# Mutating a nanobody against hydrogenase assembly protein HypC

Target, HypC: MCLAIVGKVIKLNETHNTAIIDIHGVRREISVALLGQVNVGDYVLVHAGFAIEKIDLKEAEETVKMWEEQLNDASRG

Starting nanobody (both chains are numbered sequentially): QVQLQESGGGLVQPGGSLRLSCAASGLTGRVLMSSWYRQAPGKERELVATTFSRNGATQYADSVKGRFTISRDNAKNTVSLQMNSLKPEDTAVYYCNLLVLRGLMSGEYWGQGTQVTVSS

Co-folded model of the target and the binder:
């Protein structure tokens, strides 16, 4: 298992049921067709090009912190 | 240790039905997606059906729409595939797949497969 990929919804594309998702500073176009209603500012878990779960702000903040800690701890084995 | 066990495969005549089931043991965390894949001899493994835990949404391969129904029992951590109007083309080994989230970690788990044979 590896760290879950979490991103923030930046912009919606209602025509294609996609959104621009910011994943650790990188913006990707991701399908939101499986979630139904999604809003700008929502945090989502991304898998295989799809947003598959909405997550709350507290979980999103914890995921970002753990990602940053792993990057800072890269010299550890 | 996580283990997935498929059951319900077998030999059936064209037009018949089978119900596959996948039971998970040793699972820690929350299942986000449950899927069935199949692989026929000499062919690549293909996605058959997917269901999402959050809202129960489903997706199906075009070749099985209207004939197959994926379902999940959250209380028992089982996922099933009802296969109706079976055709010889449905002959394959069927595999259960789960995407699991535990804390901030995600991973996929696969079953060992169950054989489905549709023949006169």
């Amino acid at each position: 298992m590896c760290l879950a990929i979490v991103g923030k919804v930046i912009k919606l594309n209602e025509t294609h049921n996609t959104a621009i998702i910011d994943i650790h500073g990188v913006r990707r176009e991701i399908s939101v067709a499986l979630l139904g209603q999604v809003n700008v500012g929502d945090y989502v878990l991304v898998h295989a090009g799809f947003a598959i779960e909405k997550i709350d702000l507290k979980e999103a903040e914890e995921t970002v912190k753990m990602w940053e800690e792993q990057l800072n701890d890269a010299s550890r084995g | 240790q996580v283990q997935l066990q498929e059951s319900g495969g077998g030999l059936v005549q064209p037009g018949g039905s089978l119900r596959l089931s996948c039971a998970a043991s040793g699972l820690t965390g929350r299942v986000l997606m449950s899927s069935w894949y199949r692989q026929a001899p000499g062919k690549e493994r293909e996605l058959v059906a997917t269901t999402f835990s959050r809202n129960g949404a489903t997706q199906y391969a075009d070749s099985v729409k209207g004939r197959f129904t994926i379902s999940r029992d959250n209380a028992k951590n089982t996922v099933s595939l009802q296969m109706n109007s079976l055709k010889p083309e449905d002959t394959a080994v069927y595999y259960c797949n789960l995407l699991v989230l535990r804390g901030l970690m995600s991973g996929e788990y696969w079953g060992q497969g169950t054989q489905v044979t549709v023949s006169s």

None of these binders was made or assayed; all structures and binding effects are predictions.

## F52D and L101R

The binder's F52, in CDR2, rests against target L34 and I52, while L101, in CDR3, meets target L45. What happens when both become charged?

Result: The candidate ranks better than the start and becomes the best design so far. D52 only grazes the target, but R101 keeps the L45 contact and adds salt bridges to target E53 and E59. These plausibly explain the gain, though the mutations are not separated.

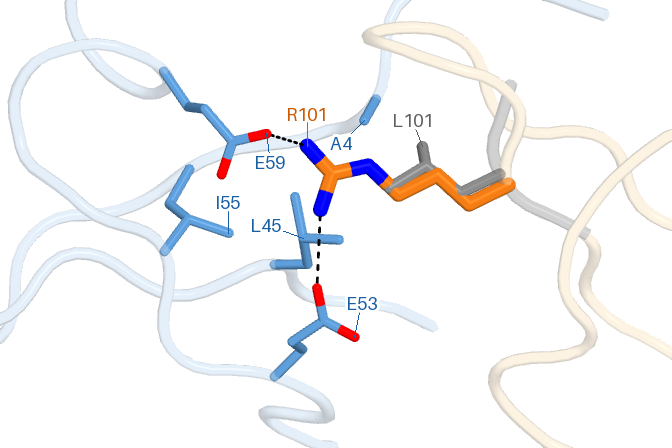
L101R near target L45, E53 and E59, with the old side chain gray, the new one orange and target residues blue. In every panel, a dashed line is a polar contact in that particular model; the text follows the consensus of the predictions, so the two can differ.

## R30S and A57W

R30, in CDR1, forms a salt bridge with target E53, and A57, in CDR2, touches target L34. Can added bulk make up for a lost charge?

Result: This pair comes out behind in the prediction and is dropped. No reliable binding pose emerges, and either the missing bridge or crowding by tryptophan could be responsible.

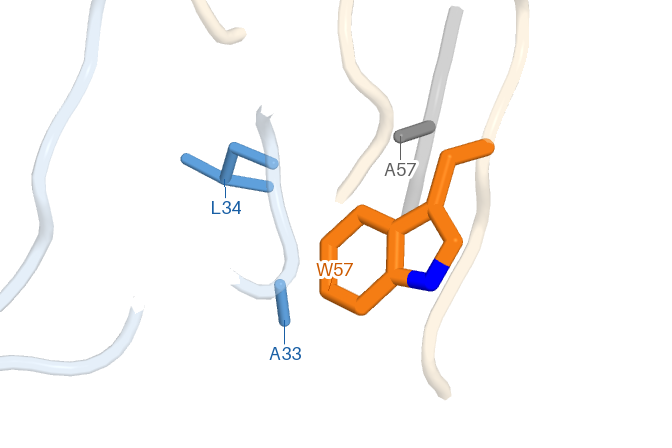
A57W beside target A33 and L34.

## R101I

R101 touches target L45 and pairs with E53 and E59. Would a hydrophobic isoleucine serve here?

Result: R101I ranks far worse, with no dependable pose, so arginine stays. Isoleucine cannot form salt bridges, which suggests that this design relies on them, although the start managed with leucine.

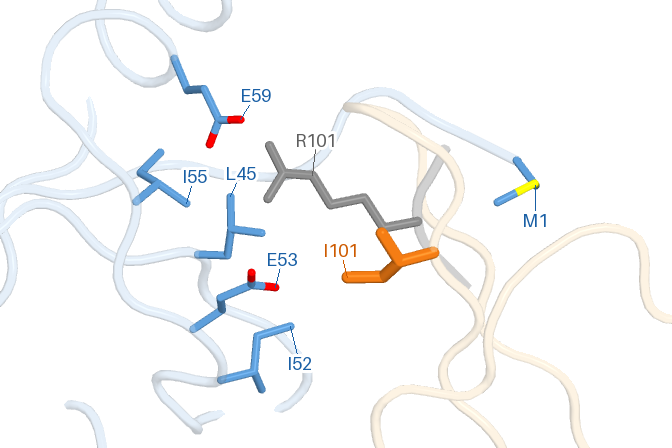
R101I amid target L45, E53 and E59.

## R101Q and G107E

Glutamine replaces the arginine bridging target E53 and E59, and glutamate replaces CDR3's G107, which brushes target M1. Can a neutral polar group stand in for arginine?

Result: The candidate is expected to be a much weaker binder and is discarded. Its placement is uncertain. Losing the positive charge is a likely cause, but E107 may contribute.

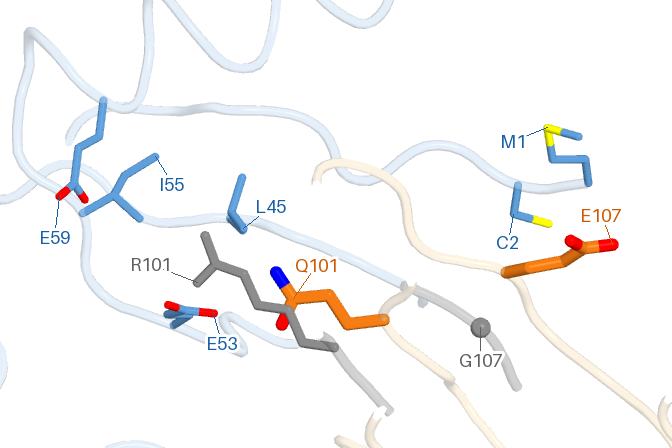
R101Q and G107E with target M1, C2, E53 and E59.

## R30K

Lysine keeps the charge with which R30 pairs with target E53. Are the two interchangeable?

Result: The prediction is about level, and R30 is retained. K30 hardly reaches E53, so this bridge appears dispensable.

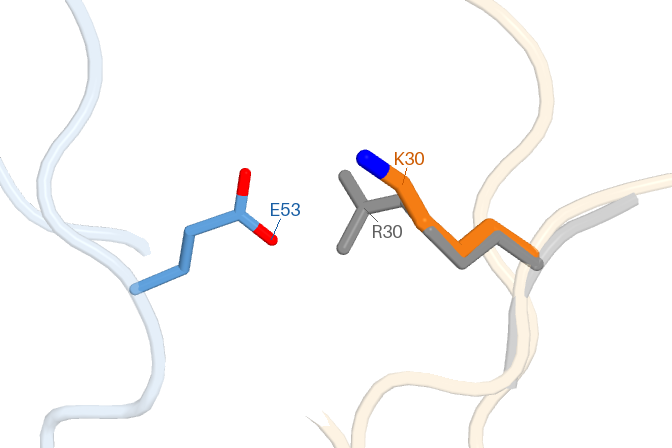
R30K near target E53.

## A57Y, R101N and L104Y

A57 touches target L34, and R101 bridges E53 and E59. In CDR3, L104 leans on target E62 and makes a backbone hydrogen bond with A4. How do two tyrosines and an asparagine fare?

Result: They are far inferior by the score and are not kept. The model finds no convincing pose. Losing R101 could suffice to explain this, leaving the tyrosines' effects unknown.

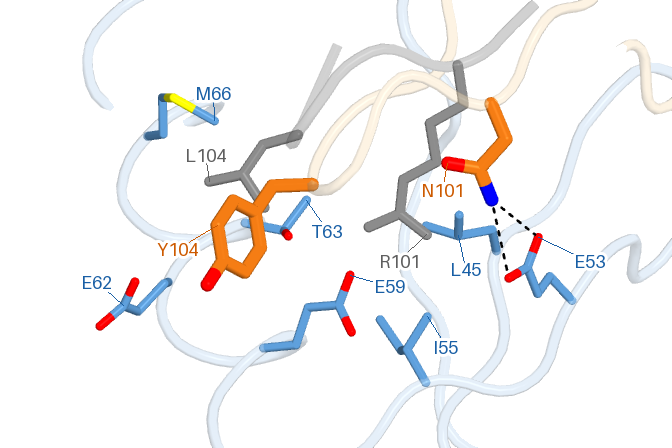
L104Y and R101N near target E53, E59, E62 and M66.

## L32K

L32, in CDR1, lies against target I52. What does a long, charged side chain do here?

Result: The ranking scarcely moves, and L32 stays. K32 touches target I52 and E53 and hydrogen-bonds to the I52 backbone, while binder V100 loses contact with target M1. Gains and losses may cancel.

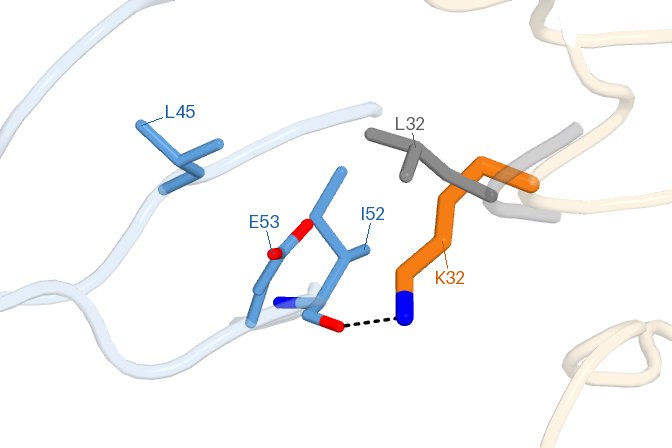
L32K beside target L45, I52 and E53.

## M33H, L99Q and L104I

CDR1's M33 contacts target H47, F50 and I52, and CDR3's L99 also meets H47. L104 sits by target A4 and E62. Will the interface accept two more polar residues and a differently branched one?

Result: The candidate falls far behind in the prediction and is set aside. No trustworthy pose results. Polar groups may suit this largely hydrophobic patch poorly, but no single mutation can be blamed.

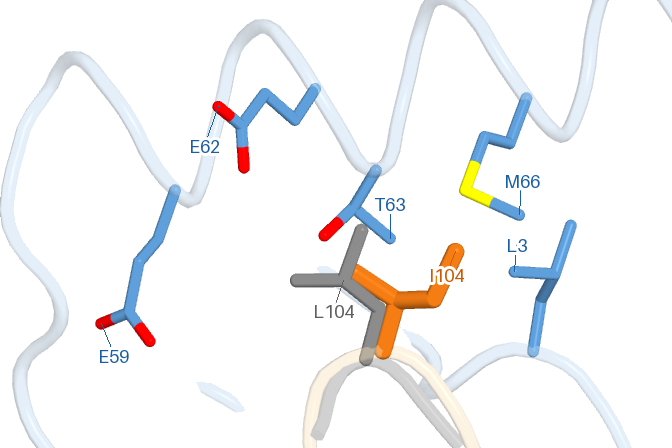
L104I, overlaid on the earlier design's pose, near target L3, E59, E62 and M66.

## S106T

S106, in CDR3, touches target A4 and shares a backbone hydrogen bond with C2. Does an extra methyl group matter?

Result: S106T is expected to be a stronger binder and is carried forward. The contacts are unchanged and do not explain the gain. Threonine's preference for an extended backbone might steady the pairing with C2.

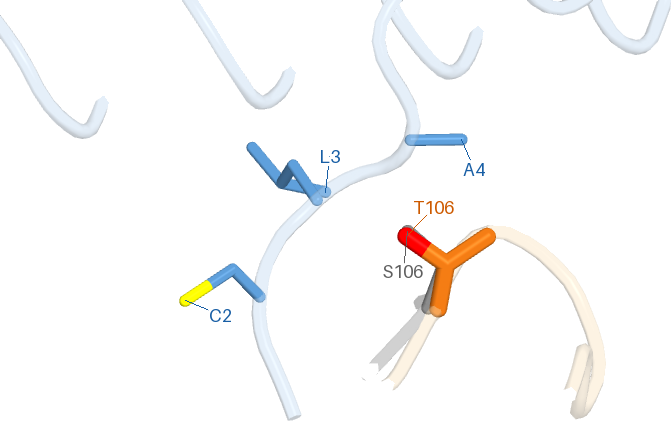
S106T alongside target C2, L3 and A4.

## D52N, M105E and G107I

D52 grazes target L34 and I52. In CDR3, M105 covers target M1, C2 and L3, and G107 skims M1. What comes of changing all three?

Result: The candidate ranks about the same and is not adopted. N52 hydrogen-bonds to the backbone of target L34 and I52, E105 shifts to M66, and I107 brushes C2. Losses, including R101's bridge to E53, may offset the new bonds.

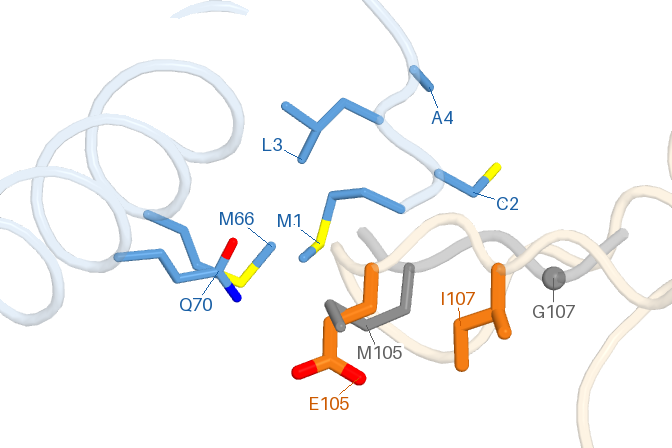
M105E and G107I near target M1, C2, L3 and M66.

## R54K, R102E and E108L

CDR2's R54 forms a salt bridge with target E53. In CDR3, R102 touches target M1 and E108 hydrogen-bonds to H47. How does this reshuffling of charge play out?

Result: It ranks much worse and is dropped. E102 and L108 still touch their partners, but the H47 hydrogen bond is gone, K54 scarcely meets E53, and binder L104 leaves target E59. The lost polar bonds may be costly, as may extra negative charge facing an acidic target.

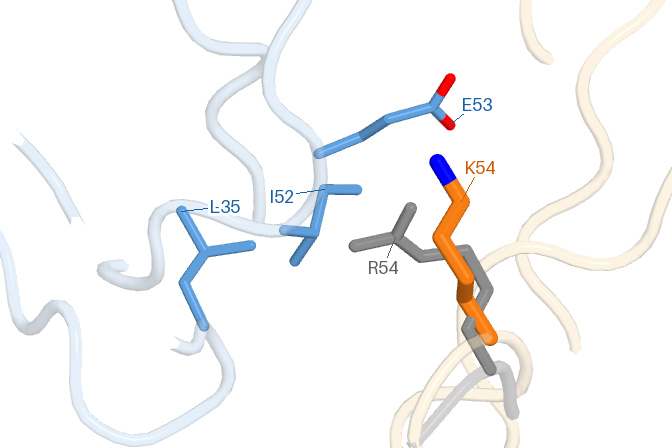
R54K near target L35, I52 and E53.

## T28I, A57M and T106I

CDR1's T28 grazes target M1, A57 touches L34, and T106 lies along C2 and A4. Is more hydrophobic surface useful?

Result: This candidate is inferior by the score and is not kept. I28 has no lasting contact, M57 reaches target L34 and L35, and I106 keeps threonine's contacts. Binder M33 and T50 lose target F50, and Q59 loses L34, so the larger side chains may displace their neighbours.

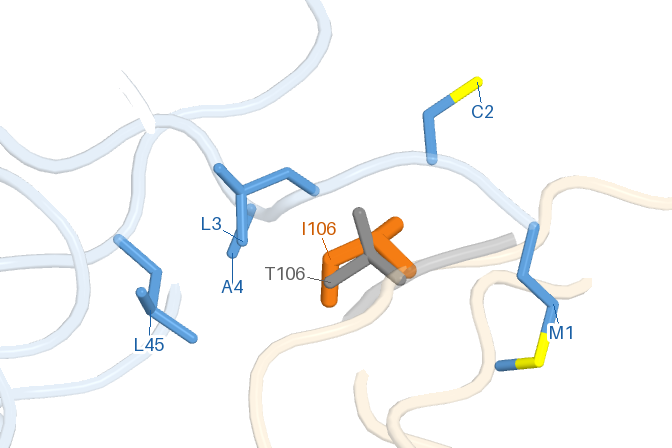
T106I beside target C2, L3 and A4.

## D52V

D52 makes only glancing contact with target L34 and I52. How does valine compare?

Result: Valine comes out ahead in the prediction and joins the best design so far. It nestles against both residues, though binder T50 and R54 lose some contact. A small nonpolar group probably suits this greasy spot better than a carboxylate.

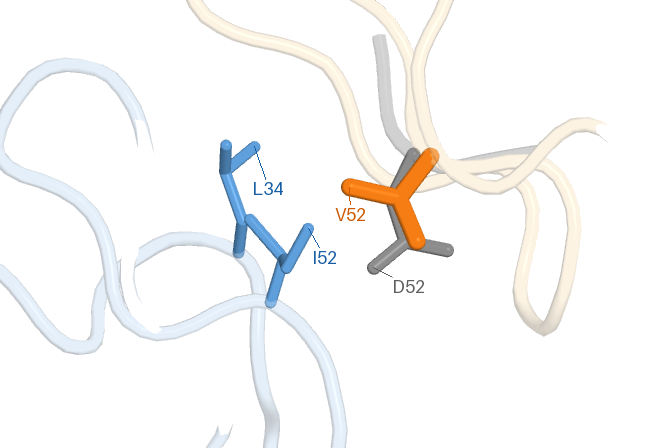
D52V with target L34 and I52.

## T106Y

T106 touches target A4 and bonds to the C2 backbone. Is there room for an aromatic ring?

Result: T106Y ranks worse, so threonine remains. Tyrosine adds contact with target L45, but binder L104 loses its backbone bond to A4, V52 leaves I52, and R102 leaves M1. The ring seems to push the binder out of position.

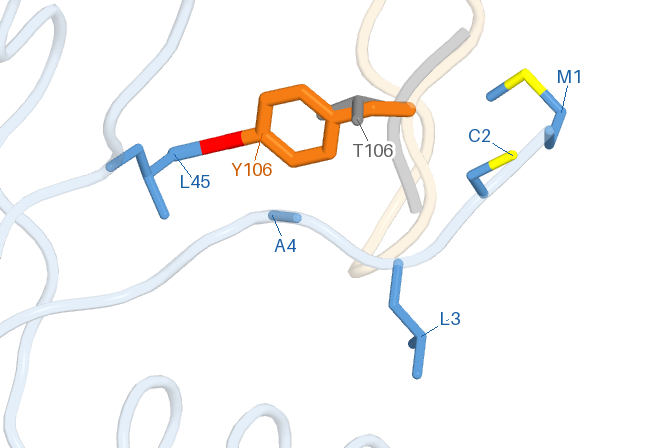
T106Y near target C2, A4 and L45.

## M33A

M33 rests on target F50 and I52. What happens when it is trimmed to alanine?

Result: Predicted binding is essentially unchanged, and M33 is kept. A33 makes no steady contact and binder V52 loses target I52, while L32 gains E53. Methionine's contacts apparently count for little.

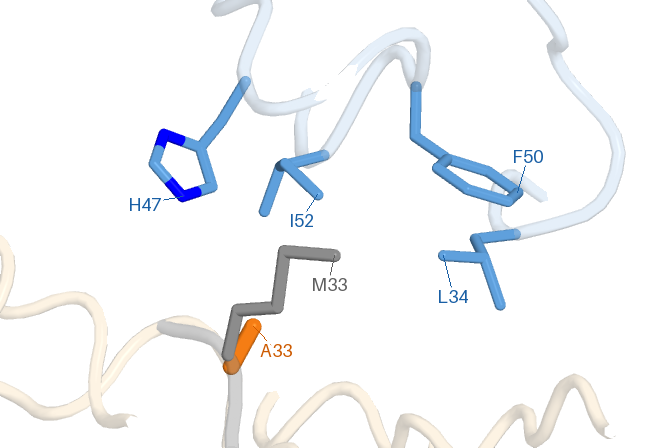
M33A near target H47, F50 and I52.

## L32V, R54N and M105F

L32 touches target L45 and I52, R54 now only skims E53, and M105 covers M1, C2 and L3. How do two smaller residues and a ring perform?

Result: The trio is superior by the score and is carried forward. V32 keeps only I52, N54 brushes I52 and E53, and F105 adds target M66 to methionine's contacts. That broader hydrophobic coverage may help, but the credit cannot be divided.

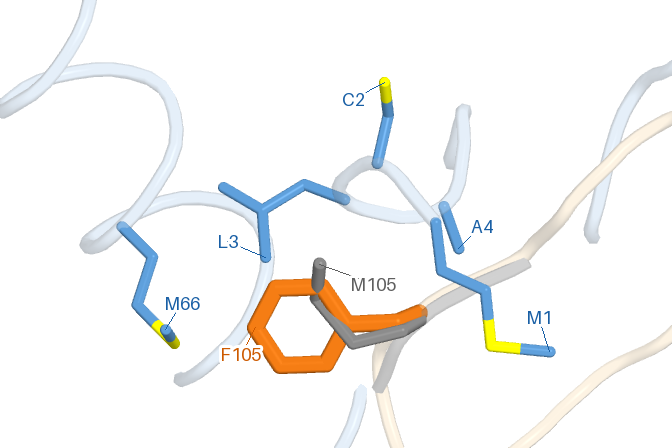
M105F among target M1, C2, L3 and M66.

## T28F

T28 sits at the fringe of target M1. Does phenylalanine change that?

Result: The two designs rank about equally, and T28 stays. F28 also just grazes M1, suggesting a peripheral position.

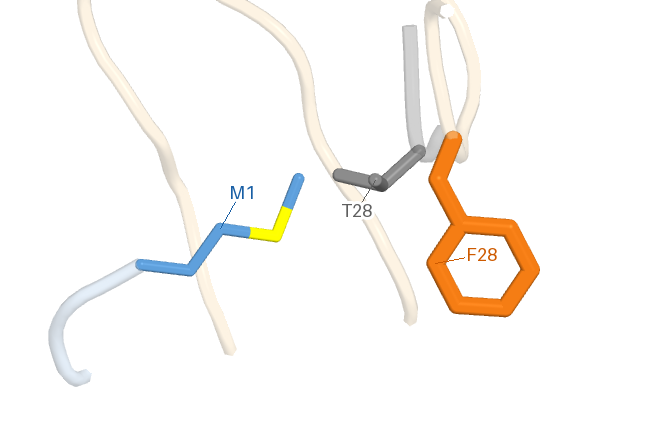
T28F near target M1.

## The best design and what HypC wants

The overall best carries L32V, F52V, R54N, L101R, M105F and S106T. It ranks far better than the start, with a confidently predicted interface.

Final sequence: QVQLQESGGGLVQPGGSLRLSCAASGLTGRVVMSSWYRQAPGKERELVATTVSNNGATQYADSVKGRFTISRDNAKNTVSLQMNSLKPEDTAVYYCNLLVRRGLFTGEYWGQGTQVTVSS

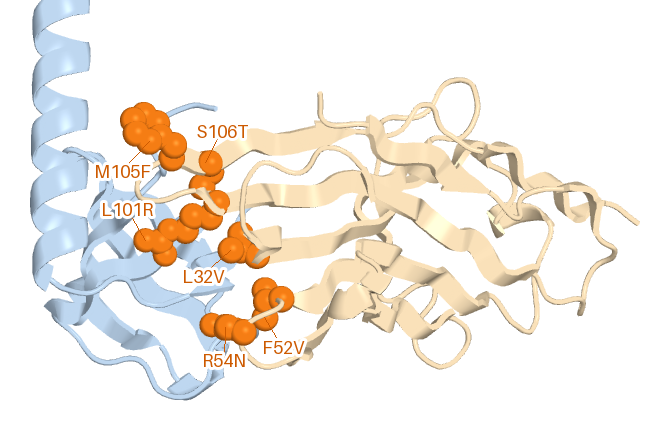
The final complex, with the target pale blue, the binder pale orange and side chains that differ from the start as orange spheres.

The predictions favor arginine at binder position 101, bridging target E53 and E59; every candidate that removed it ranked far worse. They also favor a CDR3 that bonds to the target's N-terminal backbone through positions 104 and 106, with threonine at 106. In CDR2, valine is preferred to aspartate at 52, against target L34 and I52.

With less certainty, since these changed only in groups, they favor phenylalanine at 105 against target M1, C2, L3 and M66, and retaining L99 and E108 beside target H47. Binder positions 28, 30, 32 and 33 tolerated individual substitutions.

The changes to avoid, by these predictions, are an uncharged residue at 101, tyrosine at 106 and possibly bulk at 57, which appeared only in combinations that ranked worse.